# Design review: a nanobody against a CYTH domain-containing protein

The target is a CYTH domain-containing protein.

Target sequence: MAQEIERKFLVVDDSYKQEAYSQSRIVQGYICSARGRTVRVRIRGDKGYLTIKGASNASGMSRYEWEKEISLQEAEELMKLCEPGVIDKTRYLVKSGKHTFEIDEFYGDNEGLVVAEVELKYEDESYEKPHFIGQEVTGDVRYYNSSLMKTPFCRWETL

Starting nanobody, numbered sequentially along the chain: QVQLVESGGGLVQAGGSLRLSCAASGFTSPIDLFAWFRRAPGKEREFVAAIFERGGRTFYTDSVKGRFTISRDHAKNTVSLQMNSLRPEDTAVYYCAAAVRDGSDPDHIYEVYWGQGTRVTVSA

Backbone model:
């Protein structure tokens, strides 16, 4: 298993939209988010996905997983059954040297938030930062999806 | 049940030092990172520092680089924040946070747990 190393950043402008070679809408939520018994609905572009997962084993490295592609119409109906905190965003892909930056623009309760990420092979790997990259927020747990589902950006001023 | 308990807050003069500690207990899933946040009166909560469990990498907000050091003690299951060269603007309630890998989502969604906070006051 390769360890993924990610760096996270805010952005200083919206030029990533002109530089992106790909974009896709991602909407996801959980019909059940209980540990060891998750039912996730995801819409990605014009397709939906239903994912069911069991509990992780003692090492945390293995668990039962079942996933099926479903129609967009089915995913839209199932989304109505999701717990509060649905994530709604557009992911832009921007090439920078030999790396790809993923820029997520959030909507709804997270409106106004844009987070960029790059995956590196090594901690000290050099990479080229696009001009739109701003303050690094790697390690700031507030920007993680699970945190945003429970404490969306619109509520950060109140803790 | 999960608990994060901060200690070490108090009153200190500008230029002084203080060491915060956070004891973690009750976690049933692996912790991915620990972090310190702070909230000054009338302001939003802001990130201070983080330490990743694997590899021990650390990250700091710019205003504390060179003055604050986050560290991890695996034997005591604690995380500490050594604060040197303190300034009045460091006055805040400091919160410990732990991000845990959520086994319910393969996309690395983390559950974040927060302590109750410890007050640090830096007098001029």
């Amino acid at each position: 298993m390769a360890q993924e190393i990610e760096r996270k950043f805010l952005v200083v402008d919206d030029s990533y939209k002109q530089e992106a070679y790909s974009q896709s809408r991602i909407v996801q939520g959980y019909i059940c988010s209980a540990r060891g018994r998750t039912v996730r609905v995801r819409i990605r572009g014009d397709k939906g996905y239903l994912t069911i997962k069991g509990a992780s084993n003692a090492s945390g490295m293995s668990r039962y997983e079942w996933e099926k592609e479903i129609s967009l119409q089915e995913a839209e109906e199932l989304m109505k059954l999701c717990e509060p905190g649905v994530i709604d965003k557009t992911r832009y892909l921007v090439k920078s040297g030999k790396h790809t930056f993923e820029i997520d623009e959030f909507y709804g309760d997270n409106e106004g938030l844009v987070v960029a990420e790059v995956e590196l092979k090594y901690e000290d790997e050099s990479y080229e930062k696009p001009h739109f990259i701003g303050q690094e927020v790697t390690g700031d747990v507030r920007y993680y999806n699970s945190s945003l589902m429970k404490t969306p950006f619109c509520r950060w001023e109140t803790l | 049940q999960v608990q994060l308990v901060e200690s070490g807050g108090g009153l200190v003069q500008a230029g002084g030092s203080l060491r915060l500690s956070c004891a973690a207990s009750g976690f049933t899933s692996p912790i991915d990172l620990f972090a310190w946040f702070r909230r000054a009166p009338g302001k939003e909560r802001e990130f201070v520092a983080a330490i990743f469990e694997r590899g021990g990498r650390t990250f700091y907000t710019d205003s504390v680089k060179g003055r604050f050091t986050i560290s991890r003690d695996h034997a005591k299951n604690t995380v500490s924040l050594q604060m040197n060269s303190l300034r009045p603007e460091d006055t805040a309630v400091y919160y410990c946070a732990a991000a845990v890998r959520d086994g319910s989502d393969p996309d690395h969604i983390y559950e974040v747990y927060w302590g109750q906070g410890t007050r640090v006051t830096v007098s001029a």

All structures and binding outcomes here are computed predictions, not measurements.

## Trial 1

Two swaps in the binder, aspartate 32 to tyrosine in CDR1 and isoleucine 109 to aspartate in CDR3, make predicted binding stronger. Ile109 rests against target Tyr30 and Ser146, whereas Asp109 forms salt bridges with target Arg40 and Arg42 and hydrogen bonds with Gln28 and Asn145. Binder position 32, previously without a steady partner, now bonds to the backbone of target Glu6. The pose also shifts, so neither swap can take sole credit. Both enter the baseline.

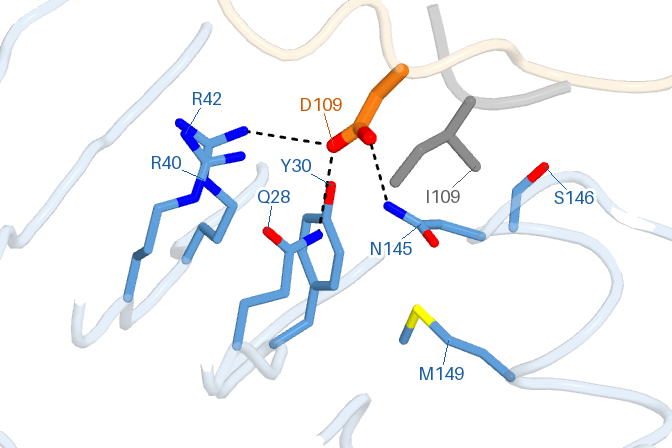
Isoleucine 109 to aspartate, with the old side chain gray, the new one orange, and target residues including Gln28, Arg40, Arg42 and Asn145 blue. These views use one predicted model apiece and draw its polar contacts as dashes; only those that persist from model to model count as bonds in the text.

## Trial 2

With histidine 108 to lysine in CDR3, the modelled interaction gets stronger. Both side chains lie against target Glu6, but a hydrogen bond to target Glu119 becomes a salt bridge. Lysine's dependable positive charge probably suits these acidic neighbors better than a mostly neutral histidine. Lys108 is kept.

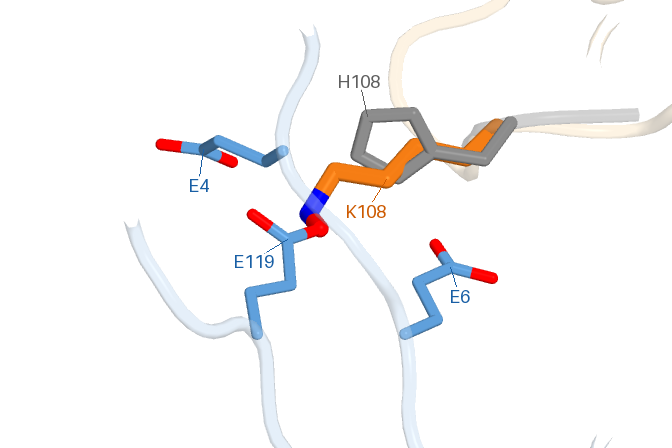
Histidine 108 to lysine, beside target Glu4, Glu6 and Glu119.

## Trial 3

Arginine 57 to serine, in CDR2, outperforms the baseline in silico. The arginine bonds to the backbone of target Glu123 but sits near the positive charge of target Arg7. Serine still hydrogen-bonds to Glu123, so relief from repulsion is the likely benefit. Ser57 carries forward.

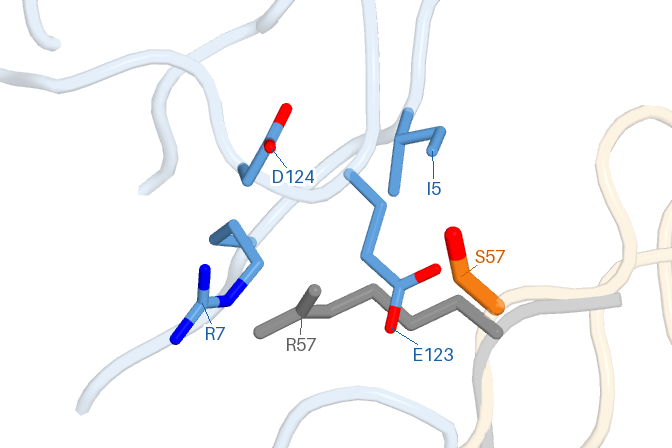
Arginine 57 to serine, near target Arg7 and Glu123.

## Trial 4

Proline 106 to tyrosine and tyrosine 110 to histidine, both in CDR3, leave predicted binding about the same. Tyr106 leans on target Arg44, which proline only grazes. His110 retains the contact with target Tyr144 and the backbone bond to Ser146, but loses Glu6. These changes may cancel, or each may matter little. Neither is kept.

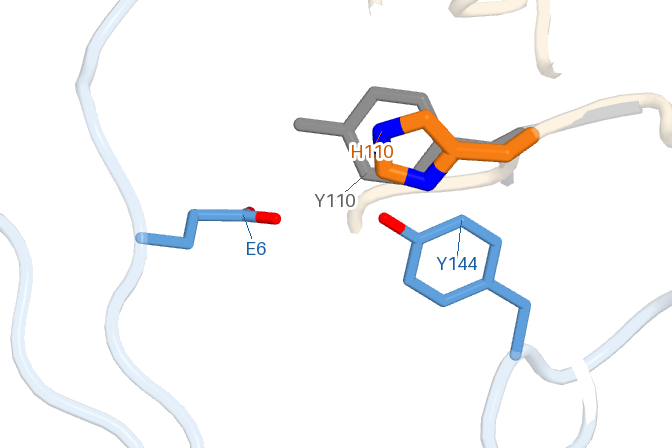
Tyrosine 110 to histidine, with target Glu6 and Tyr144.

## Trial 5

Arginine 54 to leucine in CDR2, with aspartate 102 to tyrosine and tyrosine 113 to glutamine in CDR3, makes the design far less likely to bind, by the model. Tyr102 touches target Arg63 but forfeits aspartate's salt bridges to Lys53 and Arg63. Gln113 loses the hydrogen bond to target Arg35, and Leu54 the one to the backbone of target Met1. Lost charge pairing is a plausible cause, though no swap is isolated. The baseline stands.

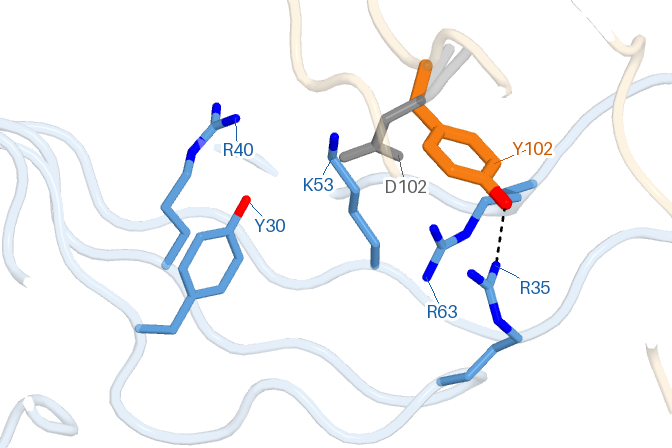
Aspartate 102 to tyrosine, near target Arg40, Lys53 and Arg63.

## Trial 6

Tyrosine 110 to phenylalanine in CDR3 is computed to be highly unfavorable and is dropped. The binder can no longer be placed reliably, so its new contacts are unknown. In the baseline, Tyr110 lies against target Glu6 and Tyr144 and hydrogen-bonds to Glu6. Phenylalanine lacks only the hydroxyl, and histidine is tolerated in trial 4, which suggests that this site needs a ring with a polar group.

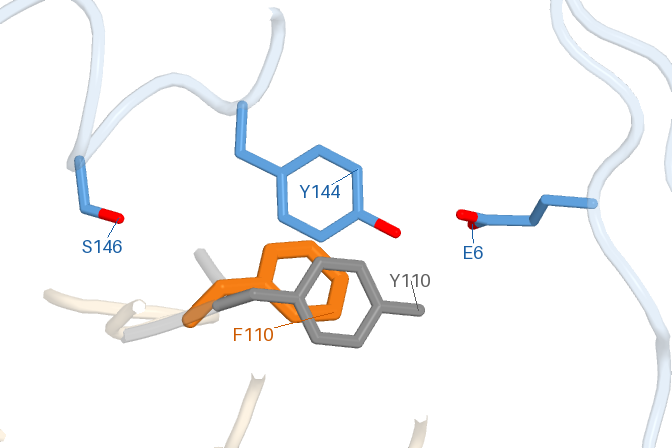
Tyrosine 110 to phenylalanine, laid onto the earlier pose beside target Glu6, Tyr144 and Ser146.

## Trial 7

On its own, proline 106 to tyrosine in CDR3 performs about level with the baseline in silico. The tyrosine reaches target Ile26 and Arg44 and hydrogen-bonds to Ser24. Meanwhile, binder Asp107 trades its salt bridge with target Arg42 for one with Lys89 and approaches the like-charged target Asp104. That rearrangement may offset the added contact. Pro106 stays.

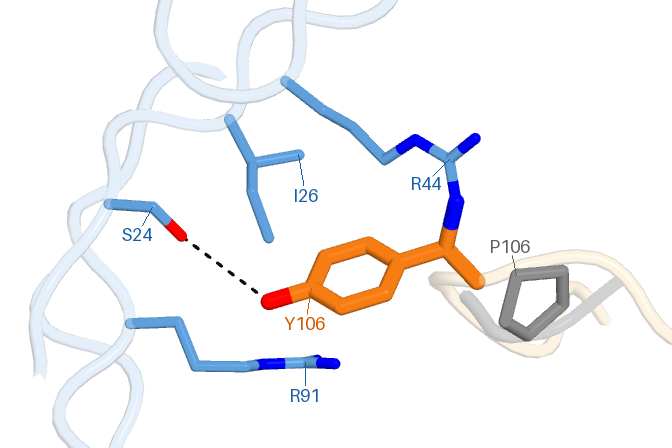
Proline 106 to tyrosine, among target Ser24, Ile26, Arg44 and Arg91.

## Trial 8

Threonine 28 to tyrosine in CDR1, alanine 50 to leucine in CDR2 and aspartate 109 to tryptophan in CDR3 make predicted binding much weaker. Each larger side chain finds new target surface: Arg63, Thr138 and Ile87, respectively. However, Trp109 gives up the salt bridges to target Arg40 and Arg42, and the binder's framework residues Phe37 and Arg45 let go of target Arg142. The added bulk seems a poor exchange, although blame cannot be apportioned. All three are discarded.

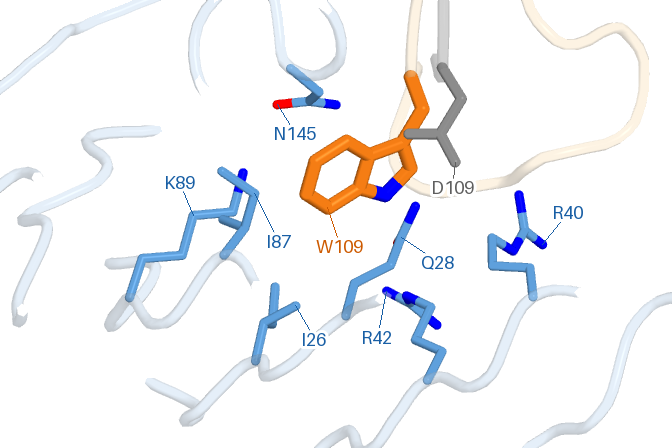
Aspartate 109 to tryptophan, with target Gln28, Arg40, Arg42, Ile87 and Asn145.

## Trial 9

Threonine 28 to tryptophan plus alanine 35 to leucine, both in CDR1, underperforms badly in silico. In the baseline, Thr28 skims target Arg35, Ser56 and Gly60, and Ala35 just reaches target Gly139. The variant yields no trustworthy arrangement to inspect. Crowding at either position is possible, and the baseline is unchanged.

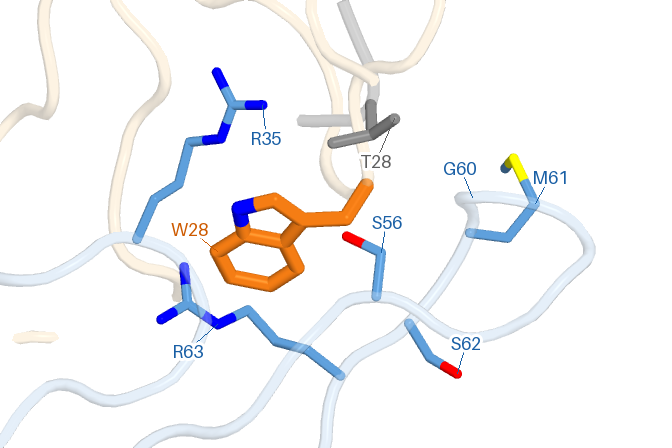
Threonine 28 to tryptophan, near target Arg35, Ser56 and Gly60.

## Trial 10

Leucine 33 to methionine in CDR1 weakens the modelled interaction. Leucine only brushes target Gly139, Val141 and Tyr144, while methionine settles against Gly139 and Tyr144, and CDR2 gains hydrogen bonds. These contacts do not explain the result. Leu33 is retained.

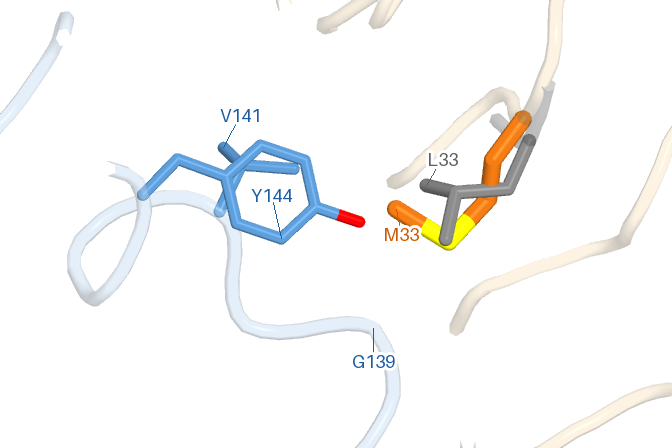
Leucine 33 to methionine, facing target Gly139, Val141 and Tyr144.

## Trial 11

Serine 29 to leucine in CDR1, phenylalanine 59 to isoleucine in CDR2 and tyrosine 113 to tryptophan in CDR3 are together computed to be favorable. Position 29 goes from grazing target Arg35 to resting on Ser56. Ile59 keeps target Thr138 but releases Arg7 and Glu136. Trp113 lies against target Arg35 in place of a hydrogen bond, and a broad aromatic ring often suits arginine.

Elsewhere, binder Tyr32 gains contact with target Ile5, and binder Phe52 and Gly55 engage target Glu123. The benefit could come from any of these changes, and all three swaps join the baseline.

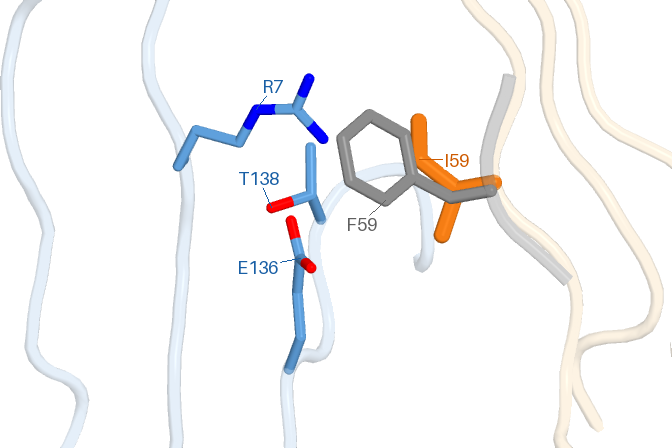
Phenylalanine 59 to isoleucine, with target Arg7, Glu136 and Thr138.

## Trial 12

Alanine 35 to valine in CDR1 leaves the nanobody far less likely to bind, by the model. Alanine makes only glancing contact with target Gly139, yet with valine no dependable pose emerges. Together with the leucine in trial 9, this suggests little spare room, either at the interface or within the nanobody's fold. Ala35 stays.

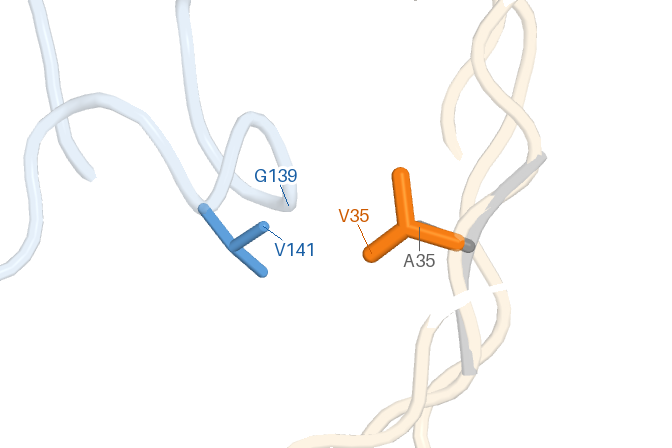
Alanine 35 to valine, laid onto the earlier pose near target Gly139 and Val141.

## Trial 13

With tyrosine 32 to arginine in CDR1, predicted binding is much weaker. Tyr32 both touches target Ile5 and bonds to the backbone of Glu6, while the variant's placement is too uncertain to read. A flexible, charged side chain may be unable to replace that combination of ring and hydroxyl. The swap is set aside.

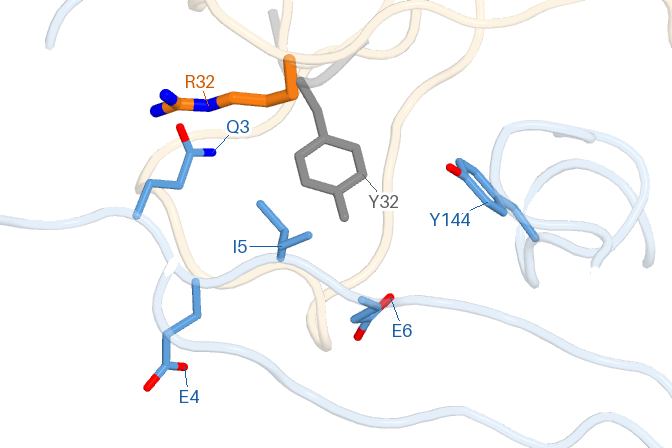
Tyrosine 32 to arginine, laid onto the earlier pose beside target Ile5, Glu6 and Tyr144.

## Trial 14

Leucine 29 to phenylalanine in CDR1, with lysine 108 to glutamate and aspartate 109 to threonine in CDR3, greatly weakens the modelled interaction. Glu108 loses target Glu6 and Glu119, as expected for an acid facing acids. Thr109 still bonds to target Tyr30 but cannot form salt bridges with Arg40 and Arg42. Position 29 moves from target Ser56 to Arg35. The charge changes are the likeliest cause, though they are not tested separately. Nothing carries forward.

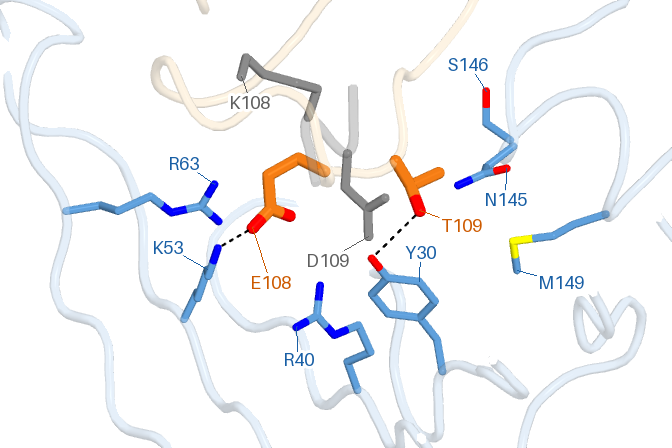
Aspartate 109 to threonine and lysine 108 to glutamate, with target residues including Tyr30, Arg40 and Asn145.

## Trial 15

Aspartate 105 to serine and glutamate 111 to glycine, both in CDR3, are computed to be strongly unfavorable as a pair. Ser105 loses the salt bridges to target Arg40 and Arg42, and Gly111 loses the one to target Arg35. Binder Val112 and Trp113 also disengage from Arg35, perhaps because glycine loosens the loop. Either swap could dominate, and both acids remain in the baseline.

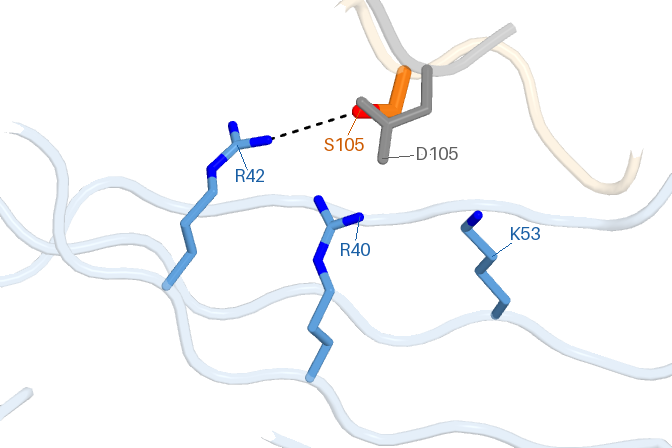
Aspartate 105 to serine, facing target Arg40, Arg42 and Lys53.

## Trial 16

Phenylalanine 52 to isoleucine in CDR2 underperforms in silico. The ring spans target Ile5, Glu123 and Thr138, whereas isoleucine only skims Ile5, Glu6 and Thr138. Binder Tyr32 also loses target Ile5, and binder Gly55 loses its backbone bond to Glu123. The ring appears to fill space and support its neighbors, and it is retained.

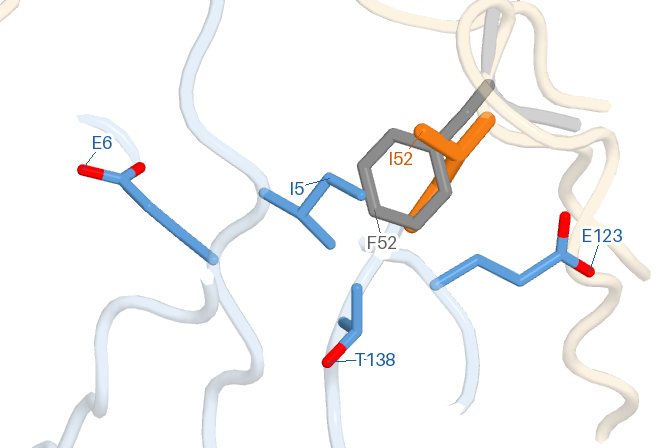
Phenylalanine 52 to isoleucine, among target Ile5, Glu6, Glu123 and Thr138.

## Trial 17

Arginine 54 to lysine in CDR2 and tryptophan 113 to tyrosine in CDR3 give weaker predicted binding. Position 54 hardly meets the target with either side chain. Tyr113 keeps the contact with target Arg35 and adds a hydrogen bond, so the contacts offer no clear explanation. Neither swap is adopted.

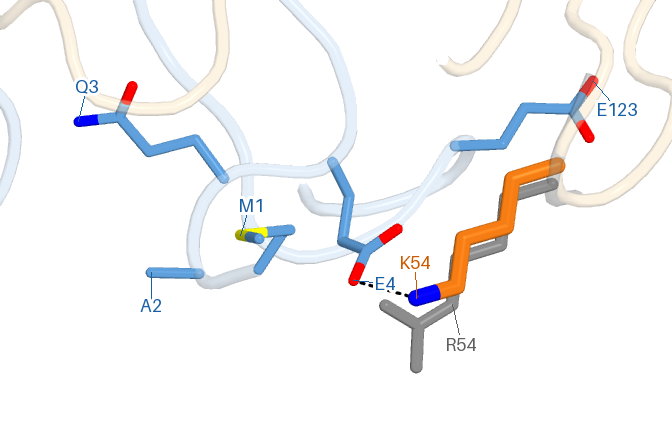
Arginine 54 to lysine, near target Met1, Gln3 and Glu123.

## The resulting design

The best design is the baseline from trial 11, with a confidently modelled interface and much stronger predicted binding than the start. Its new residues are Leu29, Tyr32, Ser57, Ile59, Lys108, Asp109 and Trp113.

Final sequence: QVQLVESGGGLVQAGGSLRLSCAASGFTLPIYLFAWFRRAPGKEREFVAAIFERGGSTIYTDSVKGRFTISRDHAKNTVSLQMNSLRPEDTAVYYCAAAVRDGSDPDKDYEVWWGQGTRVTVSA

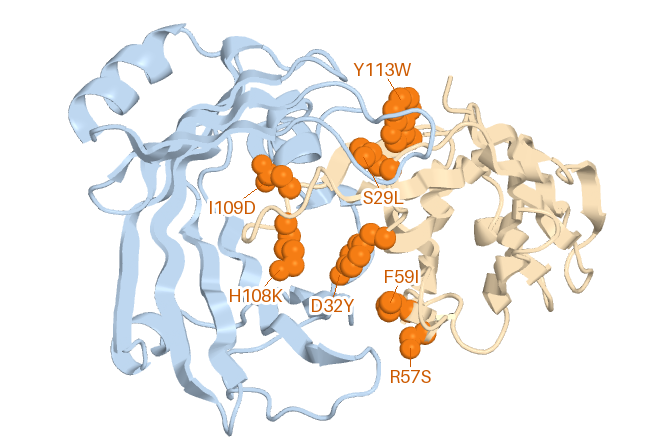
The whole final complex, with the target pale blue, the binder pale orange and side chains that differ from the start as orange spheres.

## What this target wants from a binder

The predictions favor a CDR3 that matches local charge. Binder Asp105, Asp107 and Asp109 meet the target's cluster of Arg40, Arg42, Arg44 and Arg91, and binder Glu111 pairs with target Arg35. Every trial that removes a CDR3 acid fares far worse in silico, though always with several swaps at once. Position 108 instead favors lysine, opposite target Glu119.

The model also favors specific rings in the binder: tyrosine at 32 and phenylalanine at 52 around target Ile5, and a polar ring at 110 against target Tyr144. At 57 it prefers a small, neutral serine beside target Glu123. Binder Leu29, Ile59 and Trp113 are supported as a group. The framework's Phe37, Arg45, Phe47 and Trp114 cover target Gly139 to Arg142, but are never varied.

The predictions argue against enlarging binder Ala35, placing arginine at 32 or 57, putting methionine at 33, or reducing Tyr110 to phenylalanine. Extra contact alone, as at 33 and 106, brings no predicted gain, and added bulk appears to be no substitute for well-matched charges.